# Mutating a minibinder against a ribonuclease P protein

The target was the protein component of ribonuclease P, the enzyme that trims precursor tRNAs, from a Pseudomonadota bacterium.

Target sequence: MGAADVAATLKAGKPVRTPAGLVLYRRPNEVGYARLGLIIPKRLVRTAVARNRIRRLAREAFRLEQLRLGGVDCVVRMTRPLGDGELRLADFQALMRRAADA

The starting binder was a helical protein of 94 residues: HSEEEEREERQSERYKELERKVKKNKKPYYEFVREMLGLGESEQEKVEEIAEILIEIFLDEMVDEEEERGEEIELTEDELFEEFKKRVKKWLSQ

Modelled complex:
């Protein structure tokens, strides 16, 4: 997804939130299949290694849930620091499933 | 201790410096985002949420560009806001 698509998704989407501190914005698209954008702020995740791990988890969850999401652009955003914990694949899947059911 | 840790710390401090310049007067940022998105007064919370996200993306980009150039990009508060507007307009016009 390009920057214009991300901005449009933020404007149009009603956010879906989970306790894991993840937010998902959605916007119907014209391509007919789900697309993913990620906002993983440096302020919350300081190392490139950690950011790349989170991206891999988000992309894997997206691959698993893509058909359930349908023809939407999705932007997933972290909103809280990790603290002592780690984000897991299940955290992203839970977010995407909640968004698909909304 | 490591060069990677020092780089990350330097980038974090630089982000905070730029963020402080934005925080001194966020009102123009919110007003600009409201205008660009065509949102009304009843949608102020949405305007603020989106503006904060766009600011966050913008500051991350500025820090990345400074690291790539190997030097800080010196901007006044007004110039920083003008750069924000320029990038947001470009993003939304694509």
């Amino acid at each position: 997804m390009g920057a214009a698509d991300v901005a449009a998704t933020l404007k149009a989407g009603k956010p879906v939130r989970t306790p894991a501190g993840l937010v998902l914005y959605r916007r119907p698209n014209e391509v007919g299949y789900a697309r993913l954008g990620l906002i993983i702020p440096k302020r919350l995740v300081r190392t490139a290694v950690a950011r790349n791990r989170i991206r891999r988890l988000a992309r894997e969850a997206f691959r698993l849930e893509q058909l359930r999401l349908g023809g939407v652009d999705c932007v997933v955003r972290m909103t809280r620091p990790l603290g002592d914990g780690e984000l897991r694949l299940a955290d992203f899947q839970a977010l995407m499933r909640r968004a698909a059911d909304a | 201790h490591s060069e990677e840790e020092e780089r990350e710390e330097r980038q974090s401090e630089r982000y905070k410096e730029l963020e402080r310049k934005v925080k001194k007067n966020k009102k123009p940022y919110y007003e600009f985002v409201r205008e660009m998105l065509g949102l009304g007064e009843s949608e102020q919370e949405k305007v603020e949420e989106i503006a904060e996200i766009l600011i966050e993306i913008f500051l991350d980009e500025m820090v990345d560009e400074e690291e790539e150039r190997g030097e800080e990009i010196e901007l006044t508060e007004d110039e920083l806001f003008e750069e924000f507007k320029k990038r947001v307009k470009k993003w939304l016009s694509q």

The target's site included helical residues Leu10 and Lys11, strand residues Arg17, Tyr25, Ile39 and Arg77, and a loop carrying Pro41, Lys42 and Arg43. No binder was made or assayed, so all structures and binding effects here are predictions. Each design mutated the template, the best binder up to that point.

Design 1. E49A, I50E and D60E changed the binder's third helix. On the target, Glu49 had engaged Arg17 and Tyr25, Ile50 had rested against Leu10 and Lys11, and Asp60 had hydrogen-bonded to the Lys42 backbone. Predicted binding was far weaker. No reliable complex emerged; losing a salt bridge and charging a nonpolar contact could both have contributed.

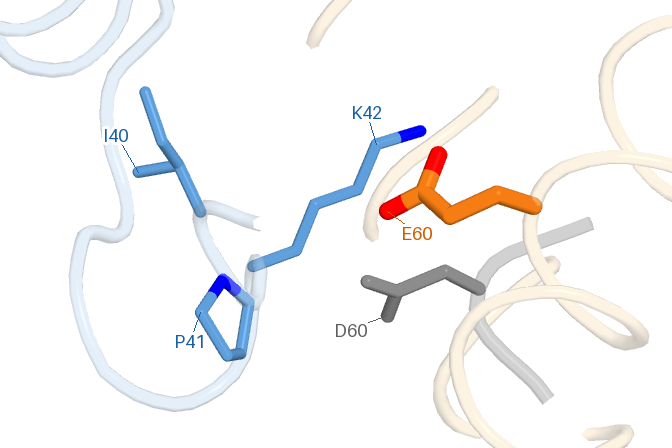
D60E beside target Ile40, Pro41 and Lys42, with the old side chain gray, the new one orange and target residues blue. The close-ups each come from a single predicted structure, whose polar contacts are dashed; the discussion ignores those that don't recur across predictions.

Design 2. L39M replaced a loop leucine that had no lasting target contact. The design was predicted to bind better and became the template. Met39 lay against target Lys11, perhaps because its flexible chain reached the lysine's nonpolar stem. Binder Leu37 stopped packing there, and a hydrogen bond from binder Lys46 moved from the target's Lys11 backbone to that of Leu10.

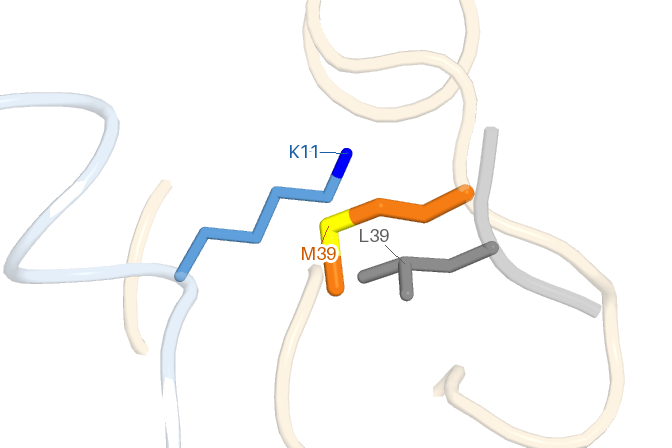
L39M beside target Lys11.

Design 3. K46M altered a third-helix lysine that had touched target Lys11 and hydrogen-bonded to the backbone of Leu10 and Gly13. It was predicted to be highly damaging. The binding mode became uncertain, probably because methionine has no amino group to offer those backbone carbonyls.

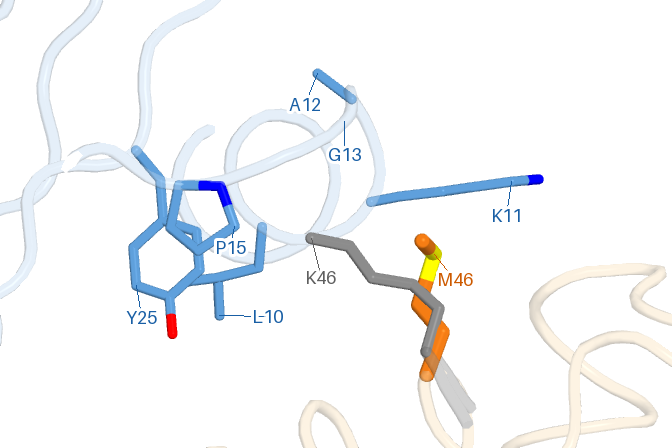
K46M near target Leu10, Lys11, Gly13 and Tyr25.

Design 4. Y15W enlarged a first-helix ring that had leaned on target Arg43. Predicted binding was essentially unchanged, and the template was kept. Tryptophan made the same contact, suggesting the extra surface added little.

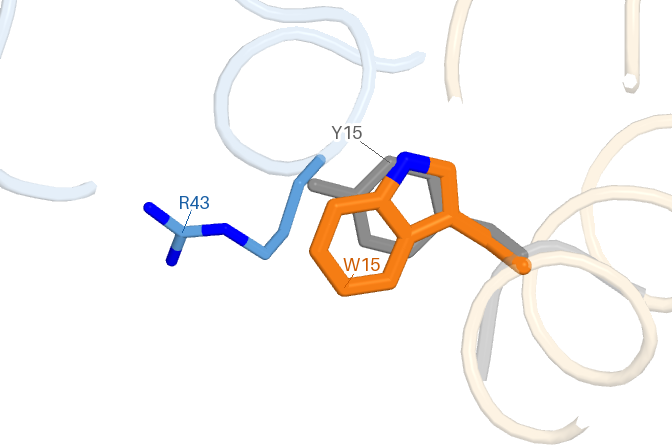
Y15W beside target Arg43.

Design 5. E9S, E49M and E56Q removed negative charges. Glu9 had grazed target Arg46, Glu49 had bonded to Arg17 and Tyr25, and Glu56 had touched Pro41 and paired with Arg43 and Arg77. This was expected to be a much weaker binder. Ser9 made no stable contact, Met49 only brushed the target, and Gln56 kept Pro41 alone. The lost salt bridges were the likely cause.

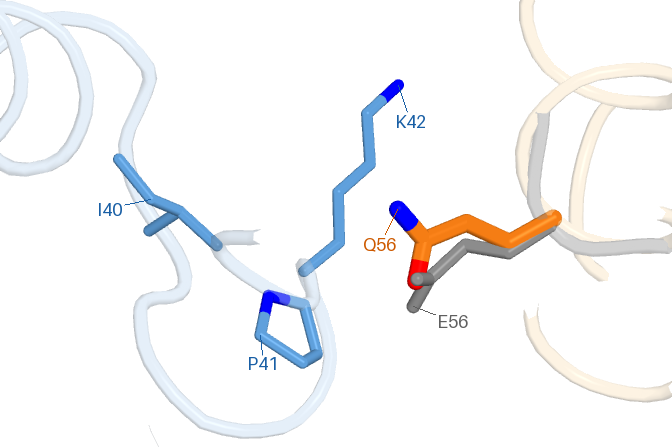
E56Q near target Ile40, Pro41 and Lys42, with the old binder overlaid on the new pose.

Design 6. M36E changed a second-helix residue without steady contacts, while E56D shortened the acid touching target Pro41, Arg43 and Arg77. Predicted binding was much stronger, making this the template. Glu36 stayed unengaged, and Asp56 kept Pro41 and Arg43 while binder Glu49 took over Arg77. Binder Glu8 gained a hydrogen bond to the target's Ala48 backbone, and binder Ile53 reached target Ile39. The shorter acid may have allowed closer seating, though neither mutation was tried alone.

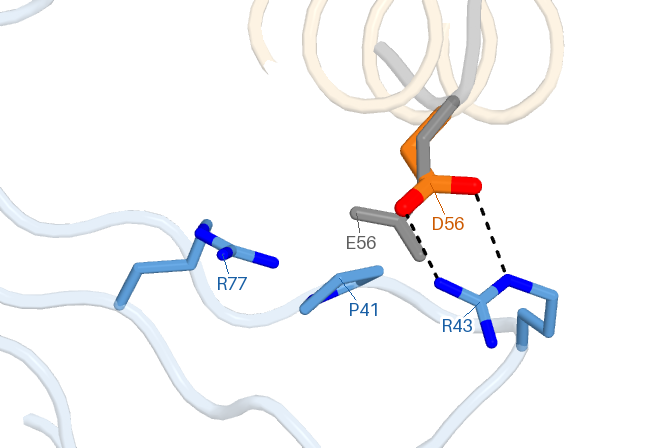
E56D among target Pro41, Arg43 and Arg77.

Design 7. V63R replaced a third-helix valine with no regular target contact. The design was predicted to bind far worse. Arg63 skimmed target Lys42, where like charges probably repelled.

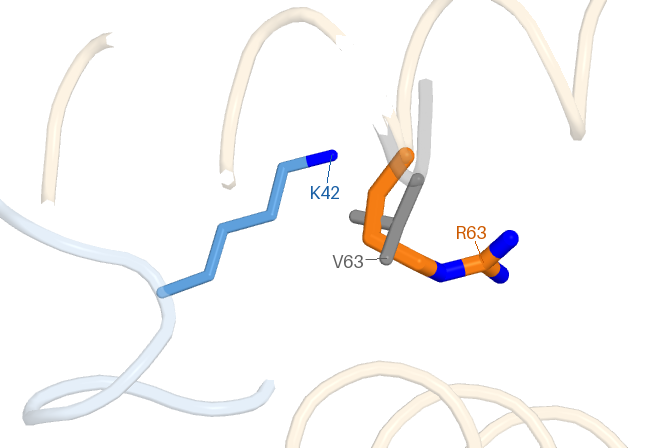
V63R beside target Lys42.

Design 8. L37W and E49Q came together. Second-helix Leu37 had hydrogen-bonded through its backbone to target Lys11, and Glu49 had bonded to Arg17, Arg77 and Tyr25. Predicted binding was much weaker. Trp37 kept its bond and leaned on Lys11, but binder Met39 lost that contact and binder Lys46 lost its bonds to the target backbone. Neutral Gln49 disengaged, so both crowding and lost charge were plausible causes.

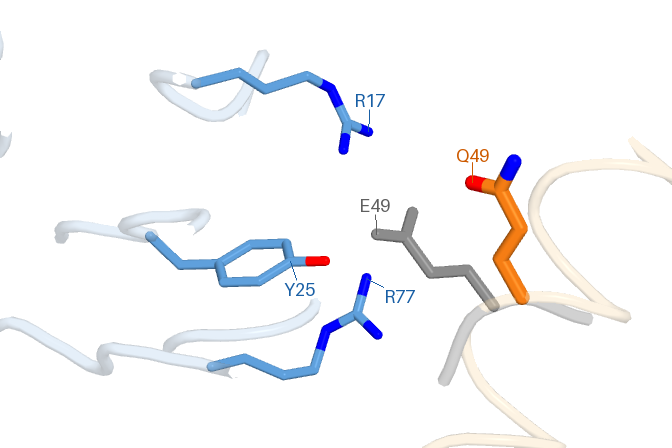
E49Q among target Arg17, Tyr25 and Arg77.

Design 9. E4S, E19Q and D60N neutralized acids. Glu4 had been free, Glu19 had brushed target Arg43, and Asp60 had touched Pro41 and bonded to the Lys42 backbone. The combination was predicted to be very damaging. No dependable pose was found, perhaps reflecting reduced attraction to this basic surface.

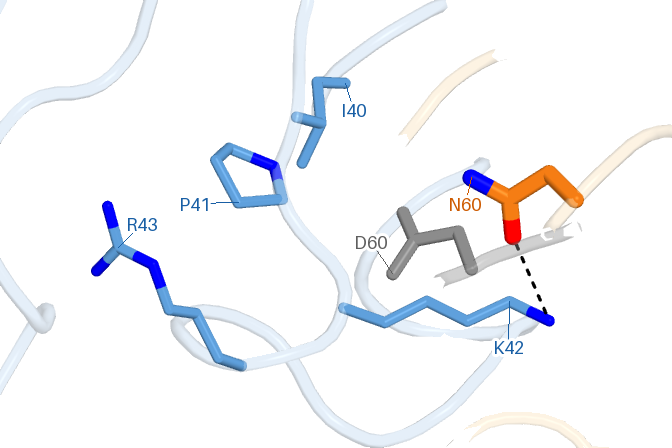
D60N near target Ile40, Pro41, Lys42 and Arg43.

Design 10. E8I, Q11E and E49S spanned two helices. Glu8 had contacted target Thr47 and Ala48, Gln11 had grazed Lys42, and Glu49 had held Arg17, Arg77 and Tyr25. A far weaker binder was expected. Ile8 lay against target Arg46 and Thr47, and Glu11 paired with Lys42, but Ser49 merely brushed Tyr25. The new contacts apparently could not replace the lost salt bridges and hydrogen bonds.

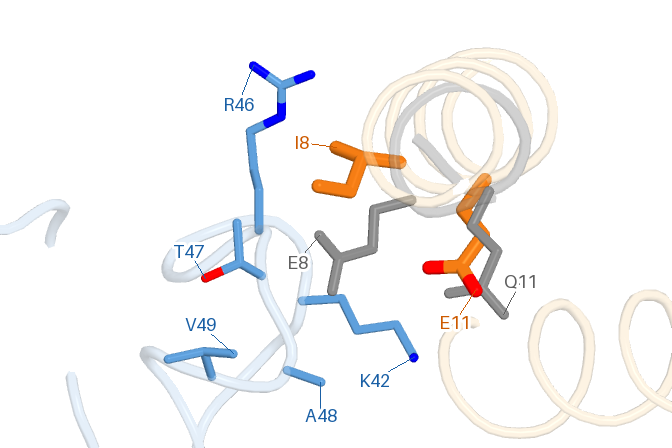
E8I and Q11E near target Lys42, Arg46, Thr47 and Ala48.

Design 11. Q11N shortened the glutamine near target Lys42, K46E reversed the charge beside the Leu10 and Gly13 backbone, and D56E lengthened the acid at Pro41 and Arg43. The design was predicted to bind much worse. It could not be placed reliably; Glu46, unable to donate hydrogen bonds to carbonyls, was a likely contributor.

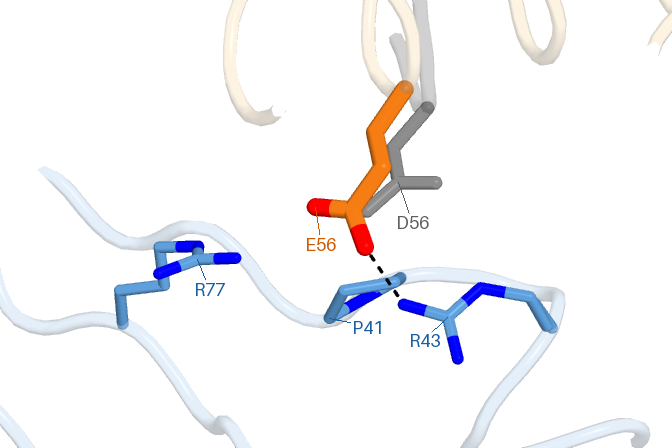
D56E among target Pro41, Arg43 and Arg77.

Design 12. L37H changed only the leucine whose backbone bonded to target Lys11. Predicted binding was weaker. His37 kept the bond and settled against Lys11, while binder Trp91 gained a backbone bond to target Ala4. Binder Met39 lost Lys11, as in design 8, suggesting that a ring at 37 displaced it.

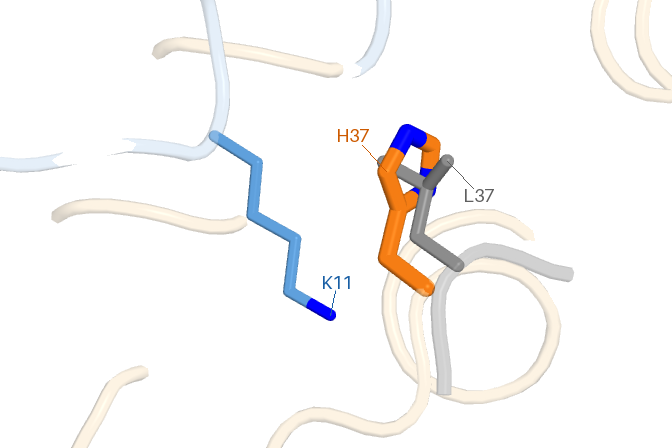
L37H beside target Lys11.

Design 13. Y15Q replaced the tyrosine against target Arg43, while V63I and the loop mutation E72I changed residues without stable contacts. The set was predicted to be advantageous and became the template. Gln15 retained Arg43, and Ile72 stayed unengaged. Ile63 reached target Lys42 and binder Ile57 met target Ile39, so added nonpolar contact may have helped, although no mutation was isolated.

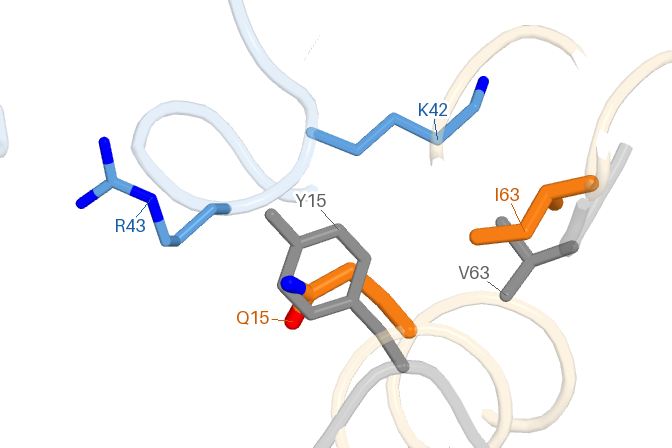
Y15Q and V63I beside target Arg43 and Lys42.

Design 14. S12A changed a first-helix residue against target Arg46, P28S a second-helix residue without contacts, and I50V the isoleucine on Leu10 and Lys11. The result was expected to be a weaker binder. Ala12 only grazed Arg46, Ser28 stayed free and Val50 lost Lys11. Binder Glu8 also lost target Ala48, and binder Gln15 lost Arg43, consistent with a looser fit.

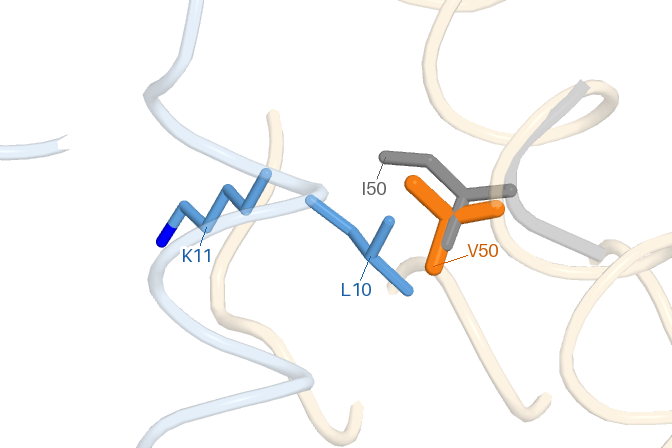
I50V beside target Leu10 and Lys11.

Design 15. D64H replaced the third-helix aspartate paired with target Lys42. Predicted binding was far weaker. No convincing complex formed, probably because largely neutral histidine could not sustain the salt bridge.

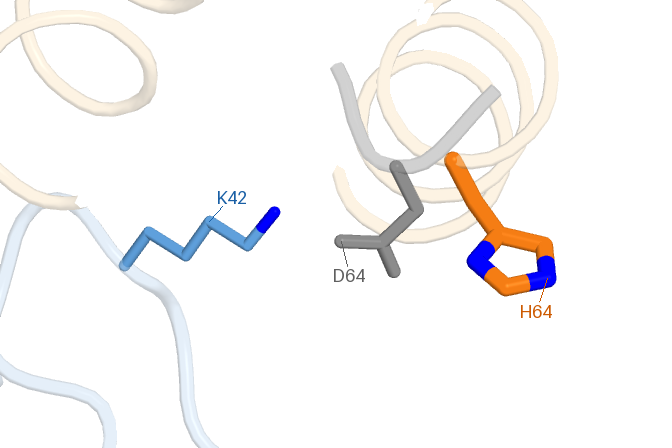
D64H beside target Lys42.

Design 16. E8A, Q15M and M39S changed residues touching target Thr47 and Ala48, Arg43, and Lys11, respectively. Together they were predicted to be severely damaging. The pose was unresolved, though the shorter chains at 8 and 39 may have forfeited their contacts.

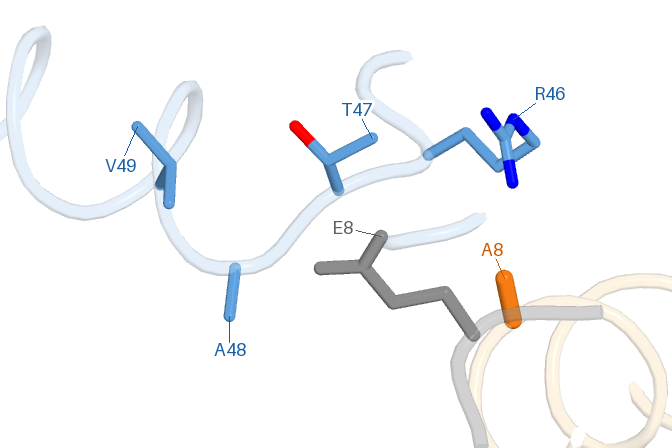
E8A near target Arg46, Thr47, Ala48 and Val49, with the variant overlaid on the earlier pose.

Design 17. E8Q, E49W and D60E altered the acids at target Thr47 and Ala48, at Arg17, Tyr25 and Arg77, and at Pro41 and Lys42, respectively. The design was predicted to bind far worse. No trustworthy pose emerged; a bulky neutral ring between the arginines was one plausible cause.

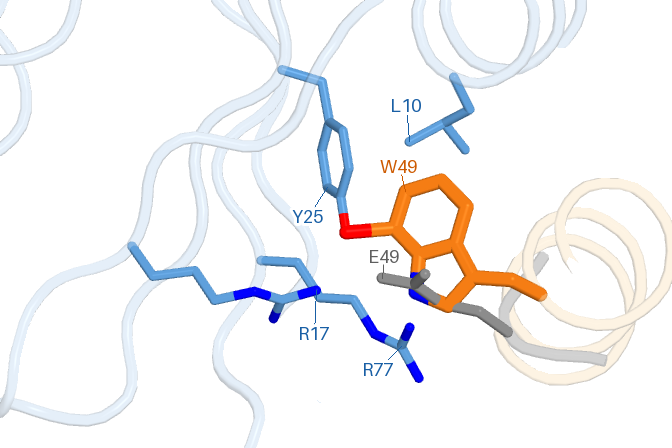
E49W among target Leu10, Arg17, Tyr25 and Arg77.

Design 18. I50W enlarged the residue on target Leu10 and Lys11, and Q94L changed the terminal glutamine that brushed Ala4. Predicted binding was weaker. Trp50 kept both contacts, Leu94 rested on Ala4, and binder Glu52 paired with target Arg43. However, binder Leu37 and Met39 lost Lys11, and binder Lys46 lost Leu10, suggesting crowding by the ring.

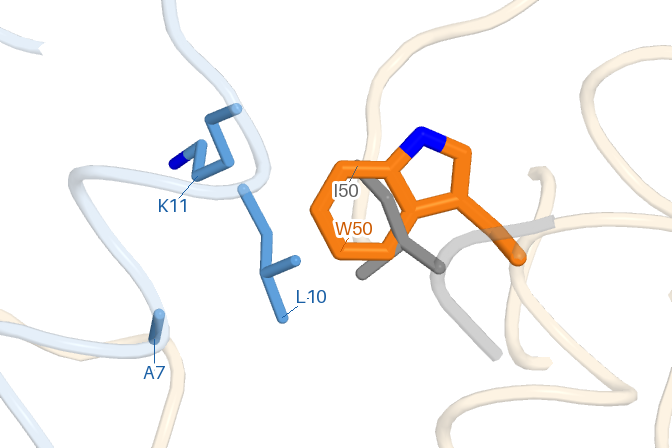
I50W near target Ala7, Leu10 and Lys11.

Design 13 was the best overall, carrying Y15Q, M36E, L39M, E56D, V63I and E72I. Its interface was modelled with confidence, and it was predicted to bind far better than the starting binder.

Final sequence: HSEEEEREERQSERQKELERKVKKNKKPYYEFVREELGMGESEQEKVEEIAEILIDIFLDEMIDEEEERGEIIELTEDELFEEFKKRVKKWLSQ

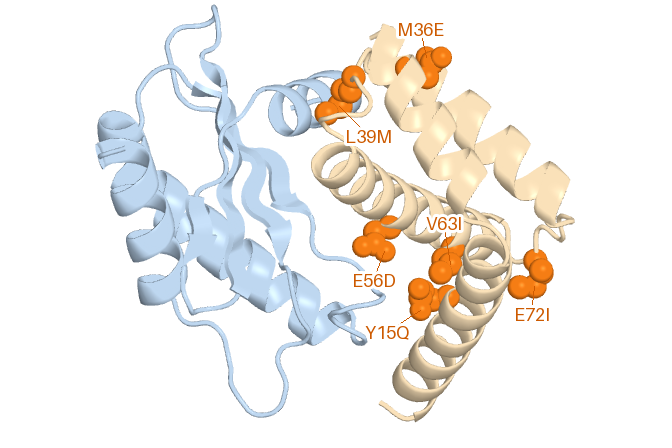
The final complex, with the target pale blue, the binder pale orange and side chains that differ from the start as orange spheres.

The predictions favored acids facing the target's basic residues: binder Glu49 at Arg17, Arg77 and Tyr25, Asp56 at Arg43, and Asp60 and Asp64 at Lys42. They also favored binder Lys46 and Glu8 for hydrogen bonds to the target backbone. Support was most direct for Lys46 and Asp64, since the others changed only in combinations.

Moderately sized nonpolar chains suited the remaining contacts: binder Met39 and Ile50 around target Lys11, Ile53 and Ile57 at target Ile39, and Ile63 at target Lys42. Binder position 15 accepted varied side chains. The predictions argued against neutralizing the interface acids, putting positive charge at binder position 63, or crowding target Lys11 with rings at binder positions 37 or 50.